# Designing a minibinder against shikimate kinase

The target is shikimate kinase from Tunicatimonas.

Target sequence: MKLFLVGLPGSGKSTLGKQLAEHLNLPFIDMDEVIETQAQQPIRDIFAHQGESYFRSLERQTLIALIDKYSSFVIATGGGAPCFLNNMELMNQEGKTLFVDTPIPVIAKRMLQQGIEERPLLQQLKTEDFERAYQEKFAHRLPYYQQALFTVNPEDELSILLEQLKS

Starting binder sequence: SEEAELAAFRDQAVREWTQAVGESDLDKPLGGEDAFLFEVLMLQNRDRFERAFTPEELASMERSIEIGLLAF

Here is the predicted structure of the unmutated complex.
Amino acid sequence: MKLFLVGLPGSGKSTLGKQLAEHLNLPFIDMDEVIETQAQQPIRDIFAHQGESYFRSLERQTLIALIDKYSSFVIATGGGAPCFLNNMELMNQEGKTLFVDTPIPVIAKRMLQQGIEERPLLQQLKTEDFERAYQEKFAHRLPYYQQALFTVNPEDELSILLEQLKS
Amino acid sequence: SEEAELAAFRDQAVREWTQAVGESDLDKPLGGEDAFLFEVLMLQNRDRFERAFTPEELASMERSIEIGLLAF
């Protein structure tokens, strides 16, 4: 089984991906970690030094290499990966895609709670403005994730999702 | 005083930025979550940022945010 997790940044793809991989007895792969290890630098530095077009090509090359190297896996993809170079079409052809559909308000609250610790100015951020800015910045990605074969409610029991994946 | 409040705002903003980057370089790219947090902070406090920082400093911060958001 080749399983690809897609979704917005902060949706919980890696957490769910690790749980699925454990229950399915499949290797878990974080695609961003593979890219950073191969490039020997953080992705943000790849963007700063080589630019977006270079990164998106590297991202697709990494995806293809992982598909060719392994017969089975759970891959957590970066938030942007489904949105470029027809990567969603490739993943849908090669395996099963799962959209981790965490609502934007939930993502925004998680980011604020985690990001503002020990930071008084950031603690003053208004939740509604933060949610609006997040939606304006990232909601355009949703149509790409919605091409996934499966969608998960992050509050659903894992057993329900495992049953759906076996059918 | 307003001048003292603006200086305290600048000092605190620099401390929180430095904590996110791990050094005091305004040109170093932020991670995606921090880039988004600082983008919203700057939007909510535009006038204070424009008064507390030079145009060159603001341009560097905005570029660092942009790169971090692209990577996110």

All structures and changes in binding described here are predictions, not measurements.

## The flanking helices and loops

The first mutant changes the binder from E to K at position 16 and L to A at position 69, and is predicted to perform far worse than the starting design, which remains the current lead. In helix 1, E16 hydrogen-bonds to the backbone of target L121 and L122. Lysine loses those bonds and brings positive charge near target R119, while alanine in helix 3 scarcely reaches target K137. Either substitution could be responsible.

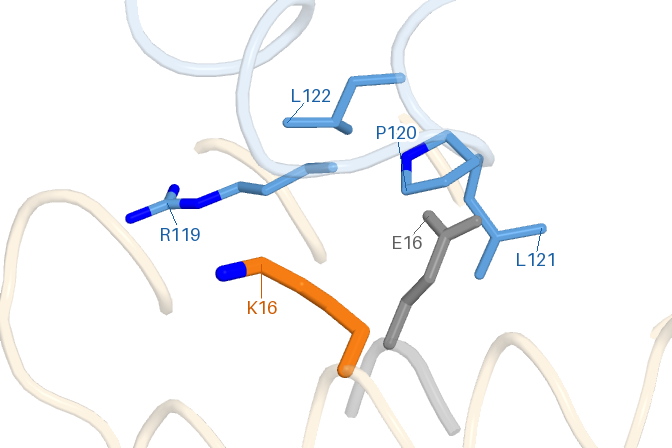
E to K at position 16 beside target R119, P120, L121 and L122, with the old side chain gray, the new one orange and target residues blue. These views use one predicted model apiece and draw its polar contacts as dashes; some don't hold up in repeat predictions, and the text doesn't count them.

Next come I to Y at position 67 and F to V at position 72, with no net effect on modelled binding. Tyrosine loses contact with target R44. Valine gives up target M111, but its backbone hydrogen-bonds to target R141. Losses and gains may cancel, and neither substitution is kept.

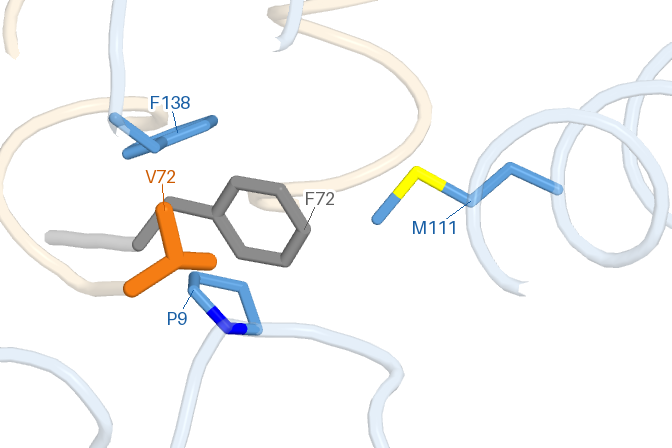
F to V at position 72, with target P9, M111 and F138.

The mutant with L to I at position 30 is expected to bind on par with the current lead. Both versions of this loop residue only graze target R44, so leucine stays.

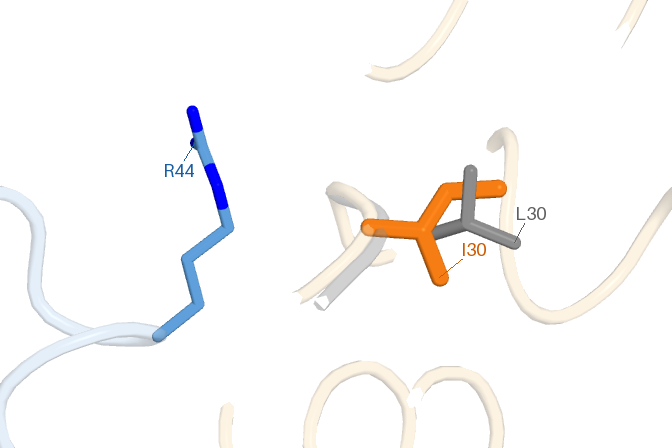
L to I at position 30, beside target R44.

Here the substitution is F to W at position 72, and predicted binding improves. The binder's last residue retains its contacts with target P9, M111 and F138 and now reaches Y134 too. The larger aromatic ring probably fills this hydrophobic patch more completely. This mutant becomes the current lead.

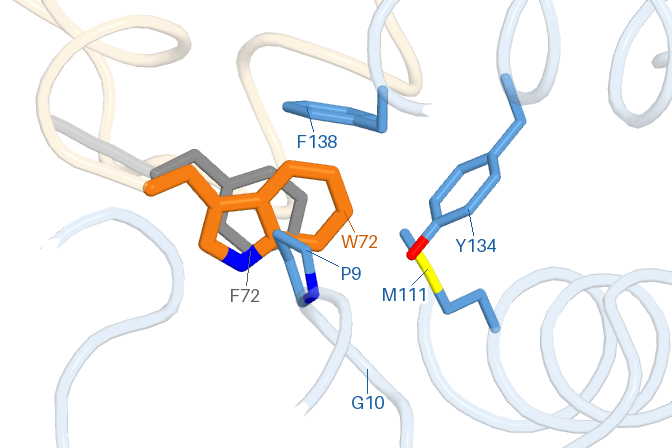
F to W at position 72, among target P9, G10, M111, Y134 and F138.

## Helices 1 and 2 at the target's leucine patch

With L to D at position 37, computed affinity is lower than the current lead's. Leucine in helix 2 nestles among target M111, L122, L125 and F130, of which aspartate keeps only L122. A short, charged side chain seems poorly suited to these oily surroundings.

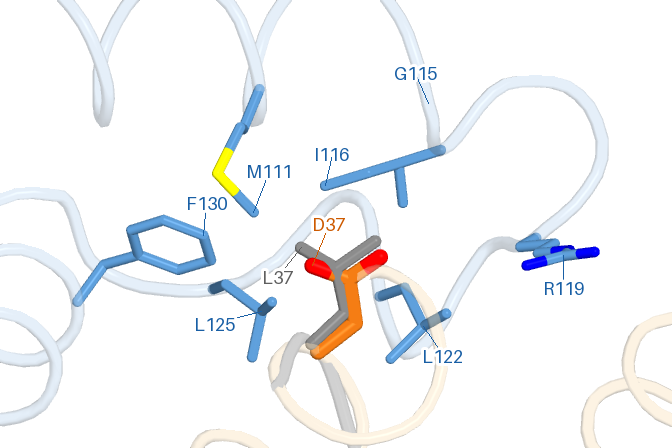
L to D at position 37, with target residues including M111, L122, L125 and F130.

On this prediction, Q to E at position 12 makes binding no different. Both side chains lie against target P120 and L121, consistent with their similar shapes. Binder R15 gains a hydrogen bond to the backbone of target E118 without evident benefit, and glutamine stays.

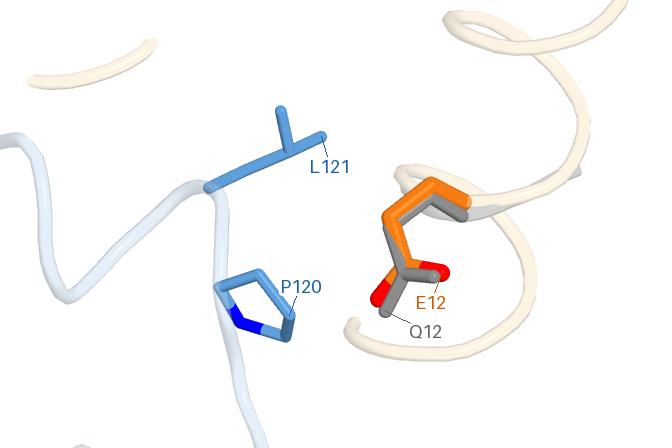
Q to E at position 12, beside target P120 and L121.

Combining L to W at position 37 with Q to V at position 44 performs worse than the current lead in the model. Tryptophan reaches target L112 and G115 but loses L125, while valine cannot make glutamine's hydrogen bond to the backbone of target K126. Excess bulk, the missing bond or both may outweigh the new contacts.

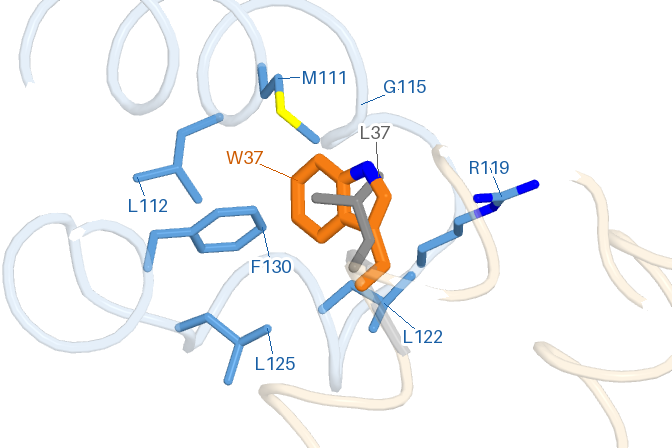
L to W at position 37, with target residues including L112, G115 and L125.

Changing A to I at position 13 has no net effect on predicted binding. Isoleucine extends from helix 1 to rest against target L121, which alanine hardly reaches, but the added contact brings no clear advantage and is not carried forward.

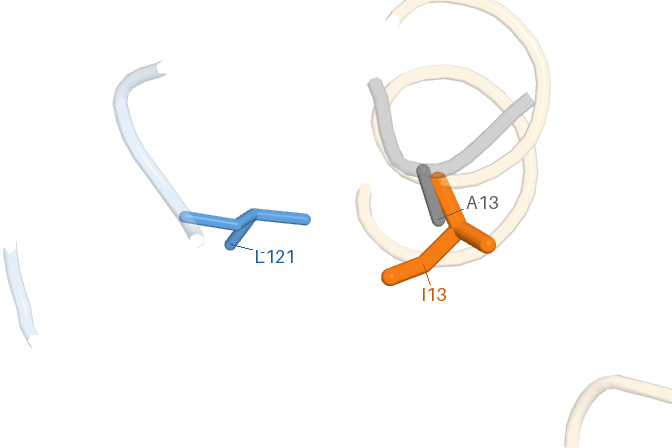
A to I at position 13, beside target L121.

## The C-terminal residue

The mutant with W to E at position 72 is expected to bind more weakly than the current lead. Glutamate loses target M111 and Y134, although its backbone hydrogen-bonds to target G80 and R141. Those bonds apparently cannot replace the broad nonpolar face of tryptophan.

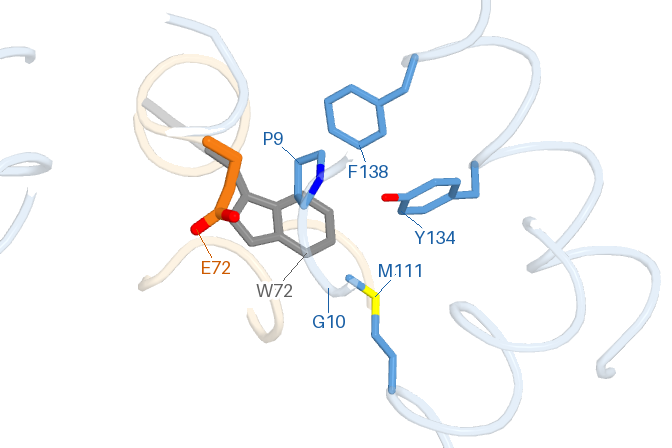
W to E at position 72, among target P9, G10, M111, Y134 and F138.

## Helix 2 and its neighbors

Here E to D at position 39 accompanies L to P at position 41, and computed binding falls sharply. Aspartate gains a salt bridge to target K137, but proline loses target L121, and binder E16 loses its bond to target L122. Proline tends to disrupt helices, making it the likelier cause, though the pair leaves that unproven.

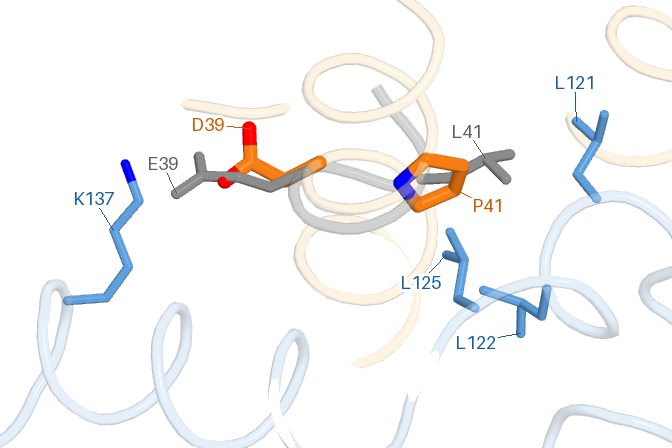
L to P at position 41 and E to D at position 39, with target L121, L122, L125 and K137.

For L to H at position 30, predicted affinity is similar to the current lead's, so leucine is retained. Histidine also just brushes target R44, suggesting that this side chain contributes little to the interface.

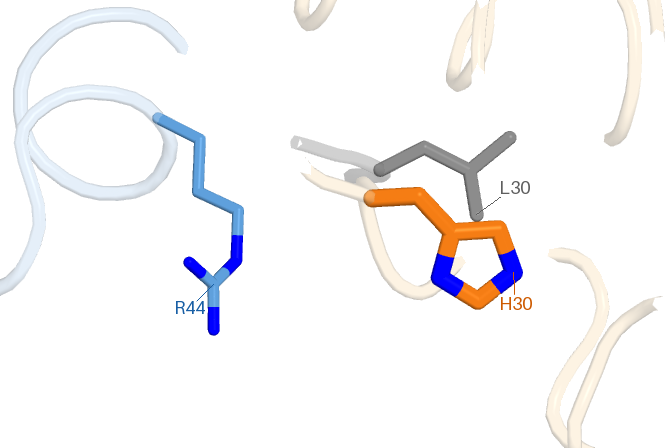
L to H at position 30, beside target R44.

In the model, L to D at position 41 makes binding far weaker. Leucine meets target L121, L122 and L125. Aspartate loses L125, and binder E16 no longer hydrogen-bonds to the target backbone. Placing a charge against these leucines appears to unsettle the neighboring polar contacts as well.

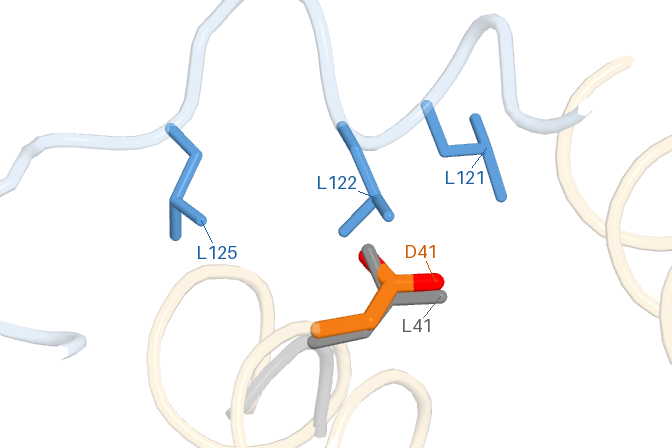
L to D at position 41, facing target L121, L122 and L125.

The mutant with L to T at position 37 is predicted to perform worse than the current lead. Like aspartate, threonine retains only target L122. Since threonine is neutral, the shared problem is probably lost hydrophobic reach rather than charge alone.

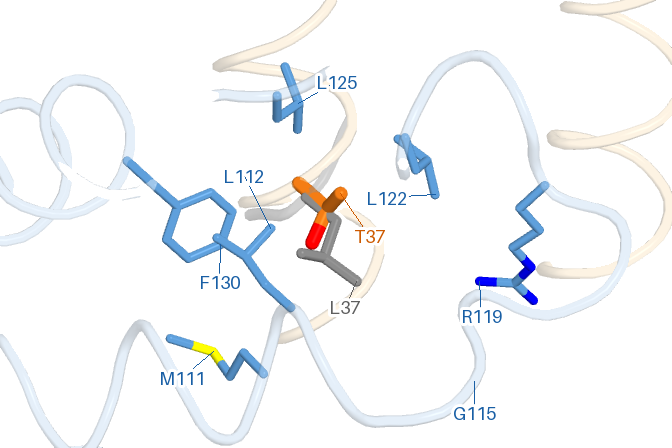
L to T at position 37, with target residues including M111, L122, L125 and F130.

The binder next receives A to P at position 13 and E to D at position 33, and modelled binding is greatly impaired. Proline contacts target L121, as the tolerated isoleucine does, but may distort helix 1. The shorter aspartate in helix 2 largely withdraws from target M111. Their effects cannot be separated here.

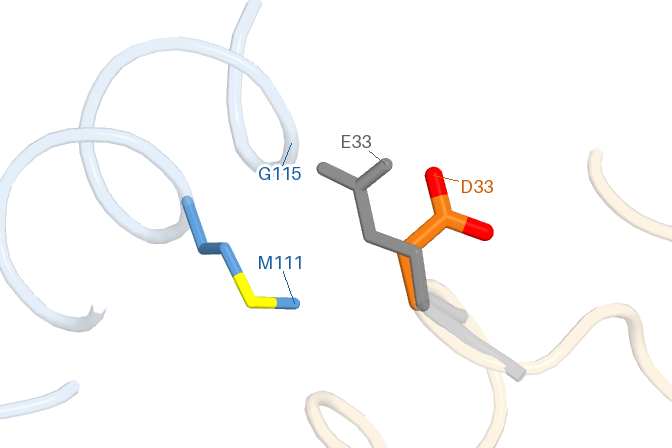
E to D at position 33, near target M111 and G115.

With F to M at position 36 and E to Y at position 39, binding is expected to be stronger than the current lead's. Methionine keeps target F130, A133 and Y134 but gives up F138, which binder L69 now touches. Tyrosine lies against target A133 and K137, where glutamate only skims K137. A flexible chain beside a broad ring may fit this target helix better, though neither earns the credit alone. Both join W72 in the current lead.

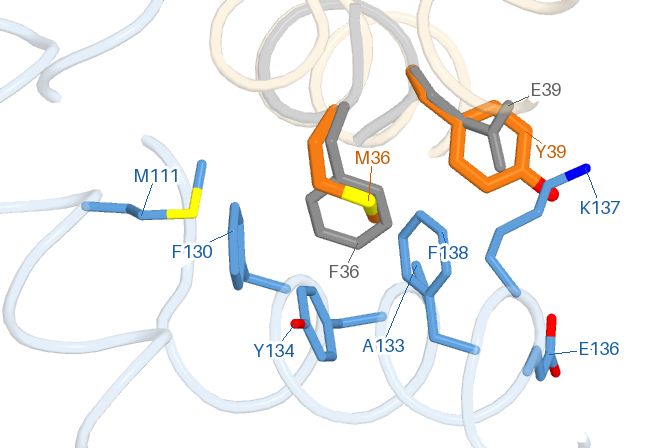
F to M at position 36 and E to Y at position 39, with target residues including F130, A133, Y134 and K137.

## Along helix 3

This mutant pairs E to D at position 33 with L to S at position 69, and predicted binding is diminished. This time aspartate maintains contact with target M111, whereas serine retains little of leucine's contact with target K137 and F138. That points tentatively to the loss of nonpolar surface at position 69.

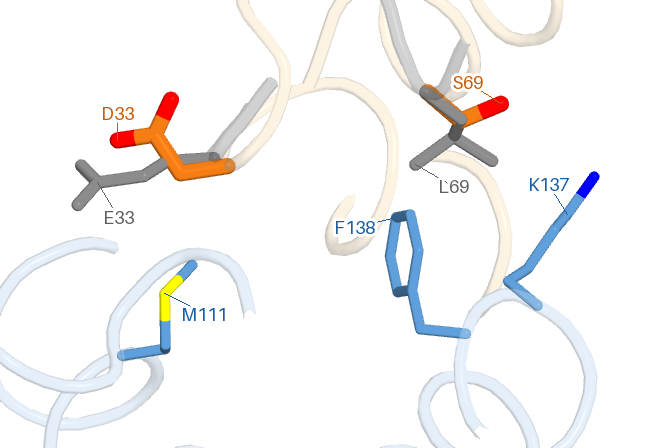
L to S at position 69 and E to D at position 33, with target M111, K137 and F138.

For L to Q at position 70, computed affinity is similar to the current lead's. Both residues rest against target F47 and hydrogen-bond through their backbone to target R56, which may explain the tolerance. Leucine stays.

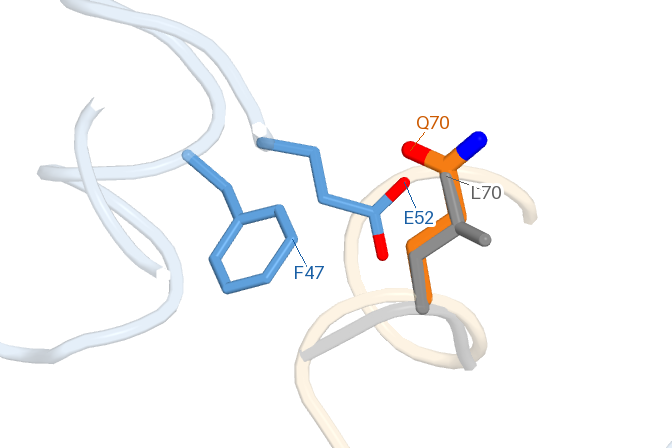
L to Q at position 70, near target F47 and E52.

## The whole interface

The best design carries F to M at position 36, E to Y at position 39 and F to W at position 72. It is predicted to bind far better than the starting design, with a confidently modelled interface.

Final binder sequence: SEEAELAAFRDQAVREWTQAVGESDLDKPLGGEDAMLFYVLMLQNRDRFERAFTPEELASMERSIEIGLLAW

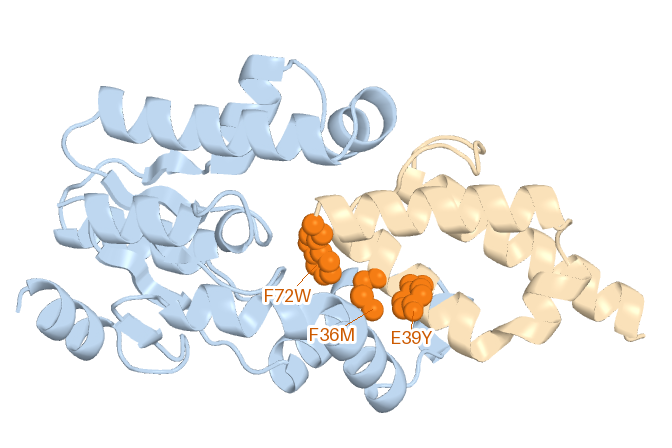
The final complex, with the target pale blue, the binder pale orange and side chains that differ from the start as orange spheres.

The predictions favor a hydrophobic center on the binder, with leucines at positions 37 and 41 against the target's leucine patch and a large aromatic at position 72 reaching target Y134. They also favor flexible methionine at position 36 together with aromatic tyrosine at position 39. Paired substitutions suggest, less firmly, keeping a nonpolar side chain at position 69 and preserving binder E16 and Q44 for their hydrogen bonds to the target backbone.

Binder positions 12, 30 and 70 tolerate the alternatives tried. The changes to avoid, on these predictions, are acidic residues at positions 37, 41 and 72, a short polar side chain at position 37, and probably both positive charge beside target R119 and proline within the contacting helices.